# Refining a minibinder against erythronolide synthase

The target is erythronolide synthase from Streptosporangiales, possibly a single domain of it.

Target sequence: MAPPGRWTRFALPASAPRVRLICLPCAGGGATAYRSWVRELAGAGVDVWPVQLPGRENRFEEDLPGSMEDLVEELLDQLGPALRAAPYALFGHSMGASIALALAFGARARGLPAPVRLFPSAGRPPNRPDPDPPAHSLPKAAFAERLRAYDAGSFLLREPELLEMFLPKLRGDFALFENYRPPDEEPLDCPFTVLGGLDDASVPAALLPAWADYTRGAFEVRLVAGGHLFLDSARDAVVRLVRGRLVPEAAG

Starting binder: DEEEEEVIKWLKKQIKKNPKNKRLQKLIKRFLKYMEKGKVKKNQYPPMKKLVEKIIKEEKKKK

Folding the sequences together gives this model.
Amino acid sequence: MAPPGRWTRFALPASAPRVRLICLPCAGGGATAYRSWVRELAGAGVDVWPVQLPGRENRFEEDLPGSMEDLVEELLDQLGPALRAAPYALFGHSMGASIALALAFGARARGLPAPVRLFPSAGRPPNRPDPDPPAHSLPKAAFAERLRAYDAGSFLLREPELLEMFLPKLRGDFALFENYRPPDEEPLDCPFTVLGGLDDASVPAALLPAWADYTRGAFEVRLVAGGHLFLDSARDAVVRLVRGRLVPEAAG
Amino acid sequence: DEEEEEVIKWLKKQIKKNPKNKRLQKLIKRFLKYMEKGKVKKNQYPPMKKLVEKIIKEEKKKK
């Protein structure tokens, strides 16, 4: 029941949660993106577990696994007992949406319970690949320009020493989700709530219905104000939406 | 917001703790200016802190 120490951060102990929410970060992000969700949702019986992947924040000196398959195997090794112990949902933003999908397929392959809901947020559906060359393989200047599309006015791009420090980590993160191909298997059975940003040029709303190919369960798309990083700019709306899907009689 | 205020306080604390580190002083002043102008997203707070910590660590190793 205790959160795995290296693979989660900021999570609080919970003995009998209504649901456990596994939260997966965007490229270049980490568990900090979900820190404020932990206490806010705890009162509603939602046990938030912000995942801390290798290569960021307190795990900066570690390397990300070289493939989605290797990452998912490690995540299932660490999280599997918890996924079996209580109902759980998966939330992932951008890169994290791909990780959440891969984790759901991996859980099924291991005979673990299905998530009660999957929340792909600002994620390009894998069955609609980006026609542009993979960003992770581009020369430094070209890669930096592609990063601009994901975070217009990015702080990293304004500070050369930050860019230099984090460029290898960002390449690894982009390689992870850009190379991901879901297994050629039956769709999942769990419901999906797909979130998109109204102003997200990198993952336009028109792509989001294609996520429906990955589930036979209930499916919906919800749009919020903001661009690709609406997880930050529309944070309250996102949390309220997620709470409403996990807690049937949310305050009303 | 609380998280932003925590980061600002932490940055100002590093200025006070490292008064002779001119590189660090200039960097943190630039970071605070960016934050005042709304040019730093929350997912960029950890990278910003990491660079500050790296510079502090480098100063301690100088010899």
């Amino acid at each position: 029941m205790a959160p795995p120490g290296r693979w989660t951060r900021f999570a609080l102990p919970a003995s009998a949660p209504r649901v456990r929410l596994i939260c997966l970060p965007c490229a270049g992000g980490g568990a900090t993106a979900y820190r404020s969700w932990v206490r806010e949702l705890a009162g509603a019986g939602v046990d938030v577990w912000p995942v801390q992947l290798p290569g960021r924040e307190n795990r900066f000196e570690e390397d990300l696994p070289g493939s989605m398959e290797d990452l998912v195997e490690e995540l299932l090794d660490q999280l599997g007992p918890a996924l079996r112990a209580a109902p759980y949902a998966l939330f992932g933003h951008s890169m994290g949406a791909s990780i959440a999908l891969a984790l759901a397929f991996g859980a099924r392959a291991r005979g673990l319970p299905a998530p009660v809901r999957l929340f792909p947020s600002a994620g390009r559906p894998p069955n609609r690949p980006d026609p542009d060359p993979p960003a992770h393989s581009l020369p430094k200047a070209a890669f930096a320009e592609r990063l601009r599309a994901y975070d217009a006015g990015s702080f990293l791009l304004r500070e050369p020493e930050l860019l230099e420090m984090f460029l290898p980590k960002l390449r690894g993160d982009f390689a992870l989700f850009e190379n991901y191909r879901p297994p050629d298997e039956e769709p999942l059975d769990c419901p999906f709530t797909v979130l998109g940003g109204l102003d997200d040029a990198s993952v336009p709303a028109a792509l989001l219905p294609a996520w429906a190919d990955y589930t036979r369960g209930a499916f919906e798309v919800r749009l919020v104000a903001g661009g690709h990083l609406f997880l930050d700019s529309a944070r309250d709306a996102v949390v309220r939406l997620v709470r409403g899907r996990l807690v049937p009689e949310a305050a009303g | 917001d609380e998280e932003e205020e925590e980061v600002i306080k932490w940055l100002k604390k590093q200025i006070k703790k490292n008064p002779k580190n001119k590189r660090l002083q200039k960097l943190i002043k630039r970071f605070l200016k960016y934050m005042e102008k709304g040019k730093v997203k929350k997912n960029q707070y950890p990278p910003m802190k990491k660079l500050v910590e790296k510079i502090i660590k480098e100063e301690k190793k100088k010899k």

All structures and outcomes here are computed predictions, and none has been measured in the laboratory.

## The binder's second and third helices

Round 1 makes two substitutions, Y34N and N43A. In binder helix 2, Tyr34 packs against the target's Phe155 and Glu159 and hydrogen-bonds to the latter. In helix 3, Asn43 only grazes the target's Cys26, Gly28 and Leu229. Predicted affinity is higher, and this design becomes the running best.

Asn34 keeps the Phe155 contact and hydrogen-bonds to the target's Arg158, while Ala43 touches little. Elsewhere, binder Glu3 gains a salt bridge with target Arg9, binder Glu6 loses one with target Arg35, and binder Lys42 settles near that arginine. With so much shifting, neither substitution can take the credit alone.

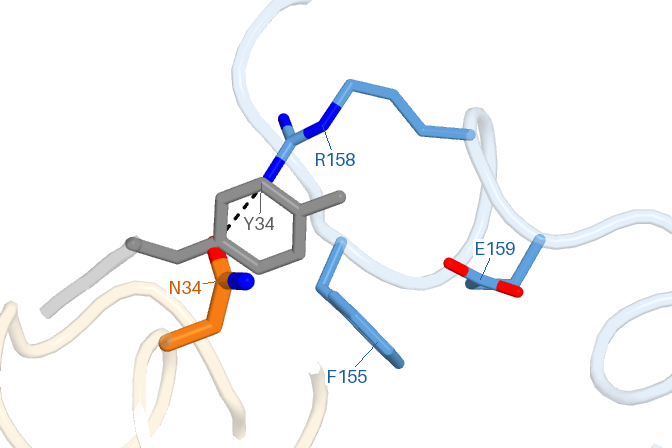
Y34N beside target Phe155, Arg158 and Glu159, with the old side chain gray, the new one orange and target residues blue. The close-ups each come from a single predicted structure, whose polar contacts are dashed; the text counts only contacts that most of the models share.

Round 2 tries Q44T in helix 3, where Gln44 brushes the target's Ser154, Phe155, Leu156 and Leu162. The result is lower predicted affinity, so glutamine stays. Thr44 packs against Leu156, but binder Pro47 loses contact with target Met165. A short, partly polar side chain probably covers too little of this hydrophobic patch.

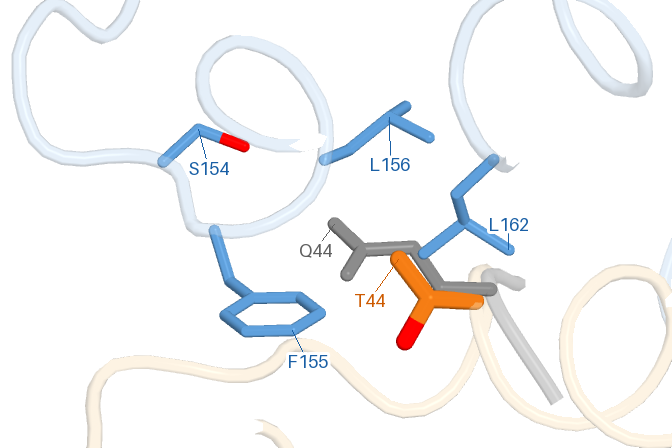
Q44T with target Ser154, Phe155, Leu156 and Leu162.

Round 3 tests L51S. Further along helix 3, Leu51 rests on the target's Glu161, Leu162 and Met165. Predicted affinity is lower, and the substitution is dropped. Ser51 reaches only Glu161. New contacts from helix 2 to the target's Glu159 and Glu161 apparently cannot make up for the lost nonpolar packing.

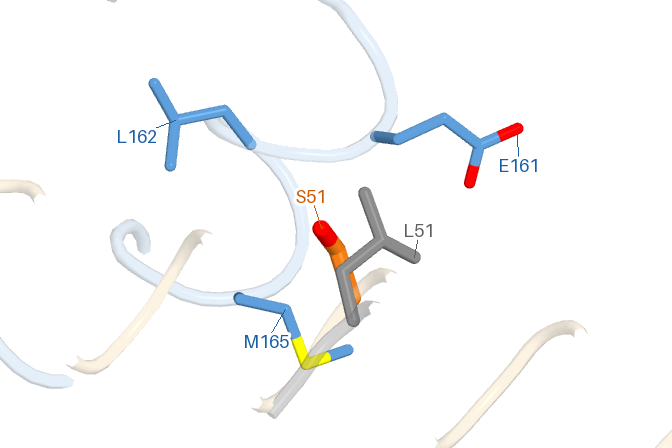
L51S with target Glu161, Leu162 and Met165.

## The binder's first helix and connecting loop

Round 4 introduces E3S in helix 1, where Glu3 forms the salt bridge with target Arg9. The variant has lower predicted affinity and is set aside. Ser3 makes no stable contact, and the hydrogen bond from binder Asn34 to target Arg158 also disappears. Binder Lys41 gains a salt bridge with target Asp151, but the result suggests that an acid facing Arg9 is worth keeping.

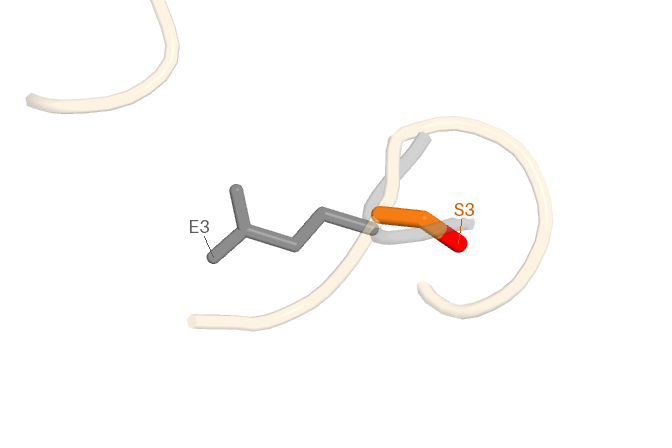
E3S, with the old binder superimposed on the new pose and no target residue near enough to draw.

Round 5 combines E3L with K39P. Glu3 pairs with target Arg9, and Lys39, in the loop before helix 3, makes a backbone-to-backbone hydrogen bond with target Phe155. Predicted affinity comes out lower, leaving the running best unchanged.

Leu3 only skims the target's Thr32 and Arg35. Pro39 has no lasting contact, and neighboring Val40 comes away from Phe155. Leucine cannot form a salt bridge, and proline has no backbone NH to donate and restricts the loop's shape, so either substitution could be responsible.

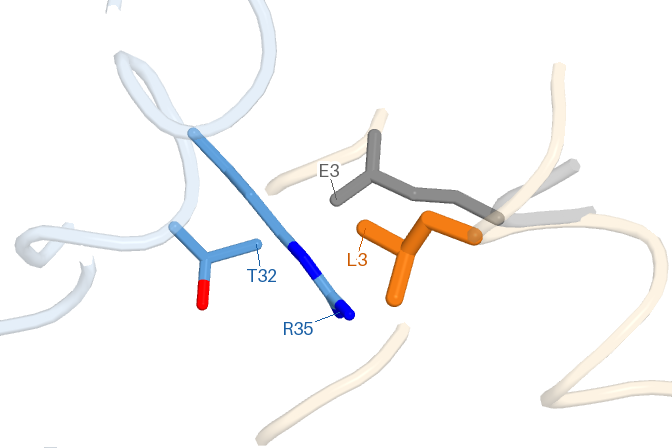
E3L near target Thr32 and Arg35, with the old binder superimposed on the new pose.

## Along the third helix

Round 6 makes Q44L, again replacing the glutamine that lies loosely against the target's Ser154, Phe155, Leu156 and Leu162. Predicted affinity is higher, and Leu44 joins the running best. It packs against Phe155, Leu156 and Phe166. Together with the threonine result, this suggests that the patch favors a side chain that is both nonpolar and long enough to reach across it.

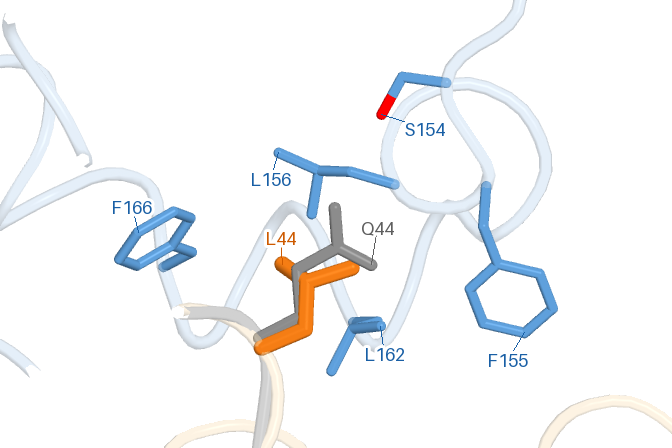
Q44L among target Ser154, Phe155, Leu156, Leu162 and Phe166.

Round 7 pairs D1I with P46A. The binder's terminal Asp1 grazes target Arg35, and Pro46 in helix 3 lies against the target's Glu57 and Phe60. Predicted affinity is about the same, and neither substitution is kept. Ile1 has no persistent contact, while Ala46 touches the same residues as the proline. A small nonpolar side chain seems sufficient there.

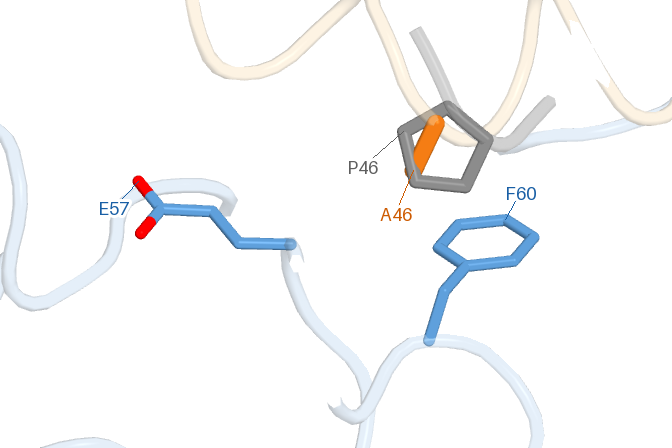
P46A against target Glu57 and Phe60.

Round 8 changes the start of helix 3 with K42S and A43M. Lys42 sits near the like-charged target Arg35, and Ala43 lightly touches the target's Gly28 and Phe166. Much lower predicted affinity rules the pair out.

Ser42 brushes the target's Thr32 and Glu57, and Met43 packs against Gly28 and Phe166. Removing charge repulsion would ordinarily help, so methionine may be too bulky this close to the target's backbone. The pairing leaves that unproven.

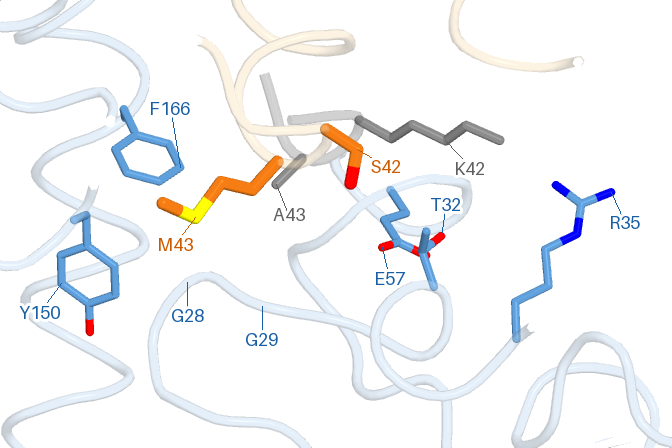
K42S and A43M with target Gly28, Gly29, Thr32, Arg35, Glu57, Tyr150 and Phe166.

Round 9 tries L51F, at the leucine covering the target's Glu161, Leu162 and Met165. Predicted affinity is far lower, so leucine remains. Phe51 touches the same residues, but binder Pro47 loses target Met165. The rigid ring may fit poorly and disturb nearby packing. With serine also disfavored, this site appears to need the right size and shape as well as hydrophobicity.

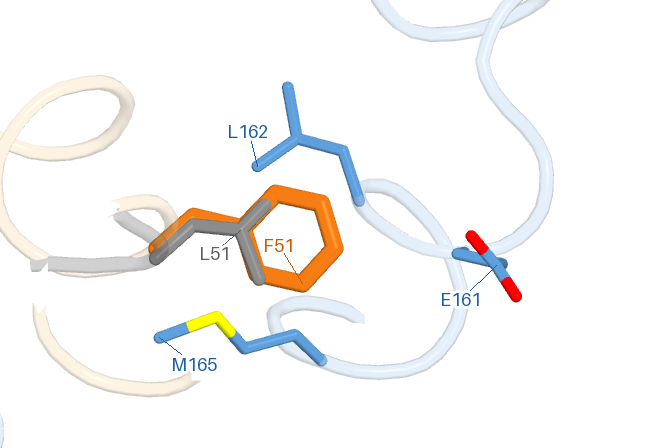
L51F with target Glu161, Leu162 and Met165, the old binder superimposed on the new pose.

Round 10 applies K41D and K42P where the loop enters helix 3. Lys41 forms a salt bridge with target Asp232, and Lys42 is still close to target Arg35. The pair gives higher predicted affinity and is carried forward.

Pro42 packs against target Thr32 and removes the positive charge beside Arg35. Asp41 gives up the salt bridge and lies near the target's Glu57, which looks unfavorable. However, aspartate often caps a helix's N-terminus and proline suits its first turn, so the pair may steady helix 3. Their separate contributions are unknown.

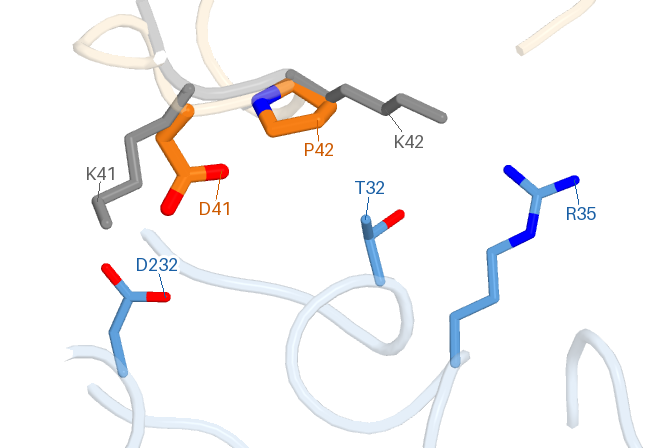
K41D and K42P with target Thr32, Arg35 and Asp232.

## In and around the second helix

Round 11 makes K26G in helix 2, where Lys26 has no stable contact with the target. Predicted affinity is higher, and Gly26 enters the running best. The glycine makes no stable contact either, and binder Pro47 loses target Leu162. The contacts do not explain this gain, and glycine usually destabilizes a helix.

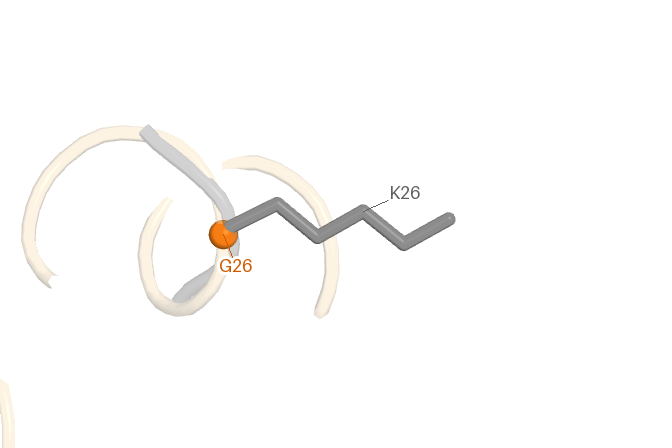
K26G, with no target residue close enough to show.

Round 12 tests K33D, at another helix 2 lysine without a regular partner on the target. Predicted affinity is essentially unchanged, and the lysine is retained. Asp33 likewise finds no partner, though binder Pro47 regains target Leu162. Charge here probably matters little to the interface.

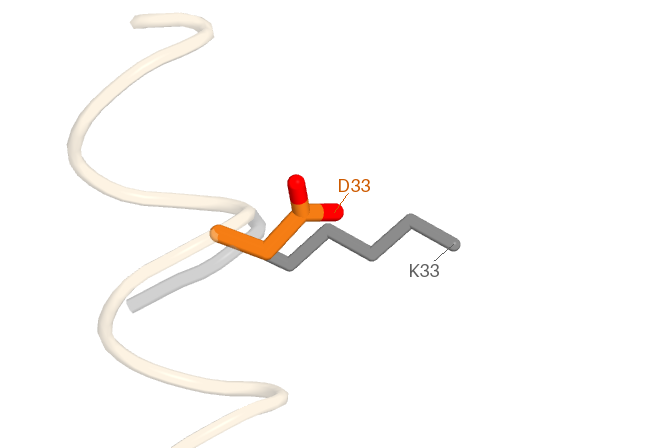
K33D, with no target residue within drawing range.

Round 13 tries R30F in helix 2, where Arg30 forms a salt bridge with target Glu159. Predicted affinity is much lower, and the substitution is discarded. Phe30 packs against the target's Phe155 and Arg158, while binder Phe31 loses target Leu162. Although other packing appears nearby, it seems a poor exchange for a positive charge facing this acidic stretch.

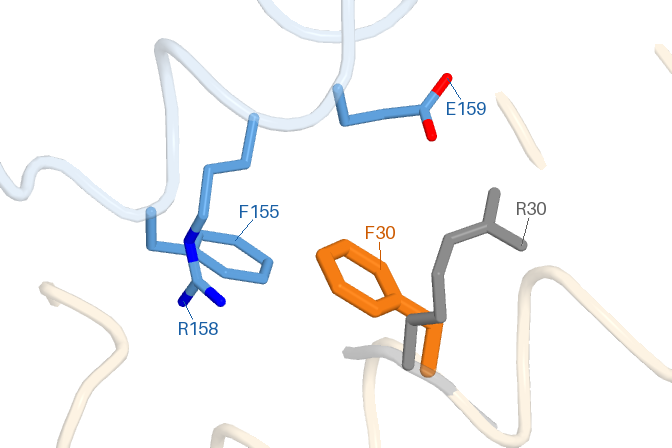
R30F with target Phe155, Arg158 and Glu159.

Round 14 combines F31W and L51Y. Phe31 in helix 2 packs against the target's Phe155 and Leu162, and Leu51 against Glu161, Leu162 and Met165. The design has far lower predicted affinity and is not kept.

Trp31 holds its contacts and adds a hydrogen bond to target Glu159, but Tyr51 loses Leu162. The salt bridge from binder Arg23 to target Glu161 goes, as does the hydrogen bond from binder Asn34 to target Arg158. Crowding is plausible. Since a ring at position 51 was already costly in round 9, tryptophan cannot be judged separately.

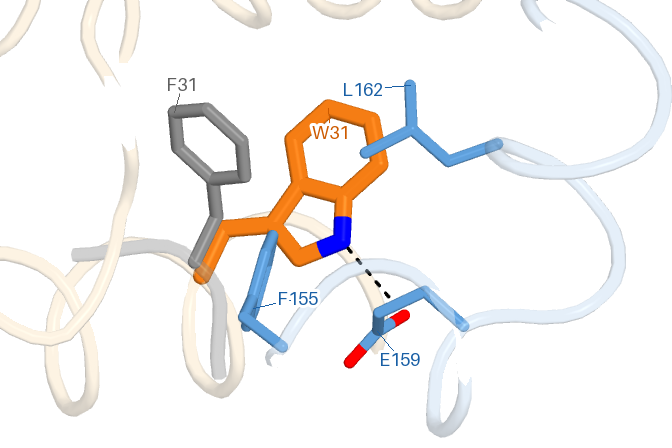
F31W with target Phe155, Glu159 and Leu162.

Round 15 makes V7M in the neighboring helix 1, where Val7 has no consistent target contact. Predicted affinity stays about level, so valine is kept. Met7 does not engage the target either, which likely explains the indifference, although binder Pro47 again picks up target Leu162.

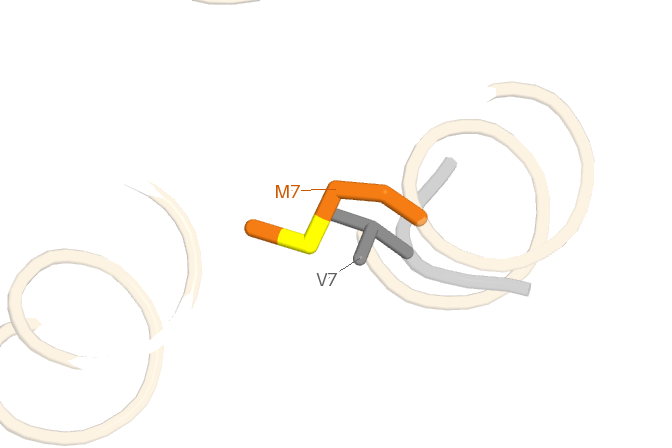
V7M, with no target residue near enough to appear.

## What this target wants

The best design overall comes from round 11 and carries K26G, Y34N, K41D, K42P, N43A and Q44L. Its predicted affinity is far higher than the starting binder's, and its interface is modelled with confidence.

Final binder: DEEEEEVIKWLKKQIKKNPKNKRLQGLIKRFLKNMEKGKVDPALYPPMKKLVEKIIKEEKKKK

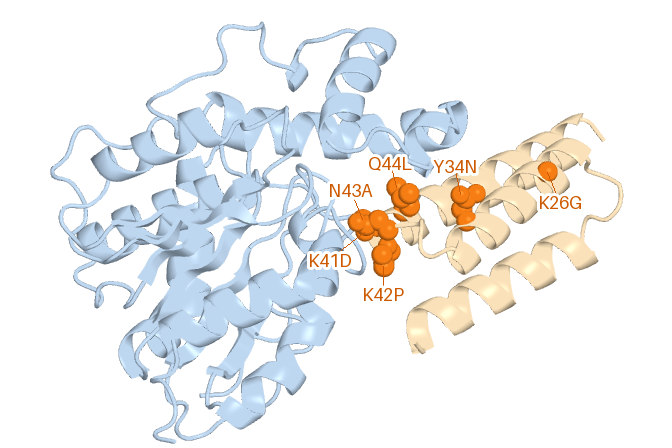
The whole final complex, with the target pale blue, the binder pale orange and side chains that differ from the start as orange spheres.

The predictions favor close nonpolar packing over the target's Phe155, Leu156, Leu162, Met165 and Phe166. Binder Phe31, Val40, Leu44, Pro47, Met48 and Leu51 supply it, with leucine the best residue tried at both 44 and 51. Binder Pro46, Pro47 and Lys50 cover target Phe60.

Around this core, the predictions favor complementary polar partners: binder Arg30 for target Glu159, and an acid at binder position 3 for target Arg9. The final model also pairs binder Arg23, Lys50 and Asp1 with target Glu161, Glu61 and Arg35, respectively, though Asp1 appears dispensable. Asn34 with Ala43, and Asp41 with Pro42, are supported only as pairs, and the benefit of Gly26 remains unexplained.

The predictions argue against serine or an aromatic ring at binder position 51, threonine at 44, and giving up the charges at 3 and 30. More tentatively, they disfavor bulk at 43 and proline at 39.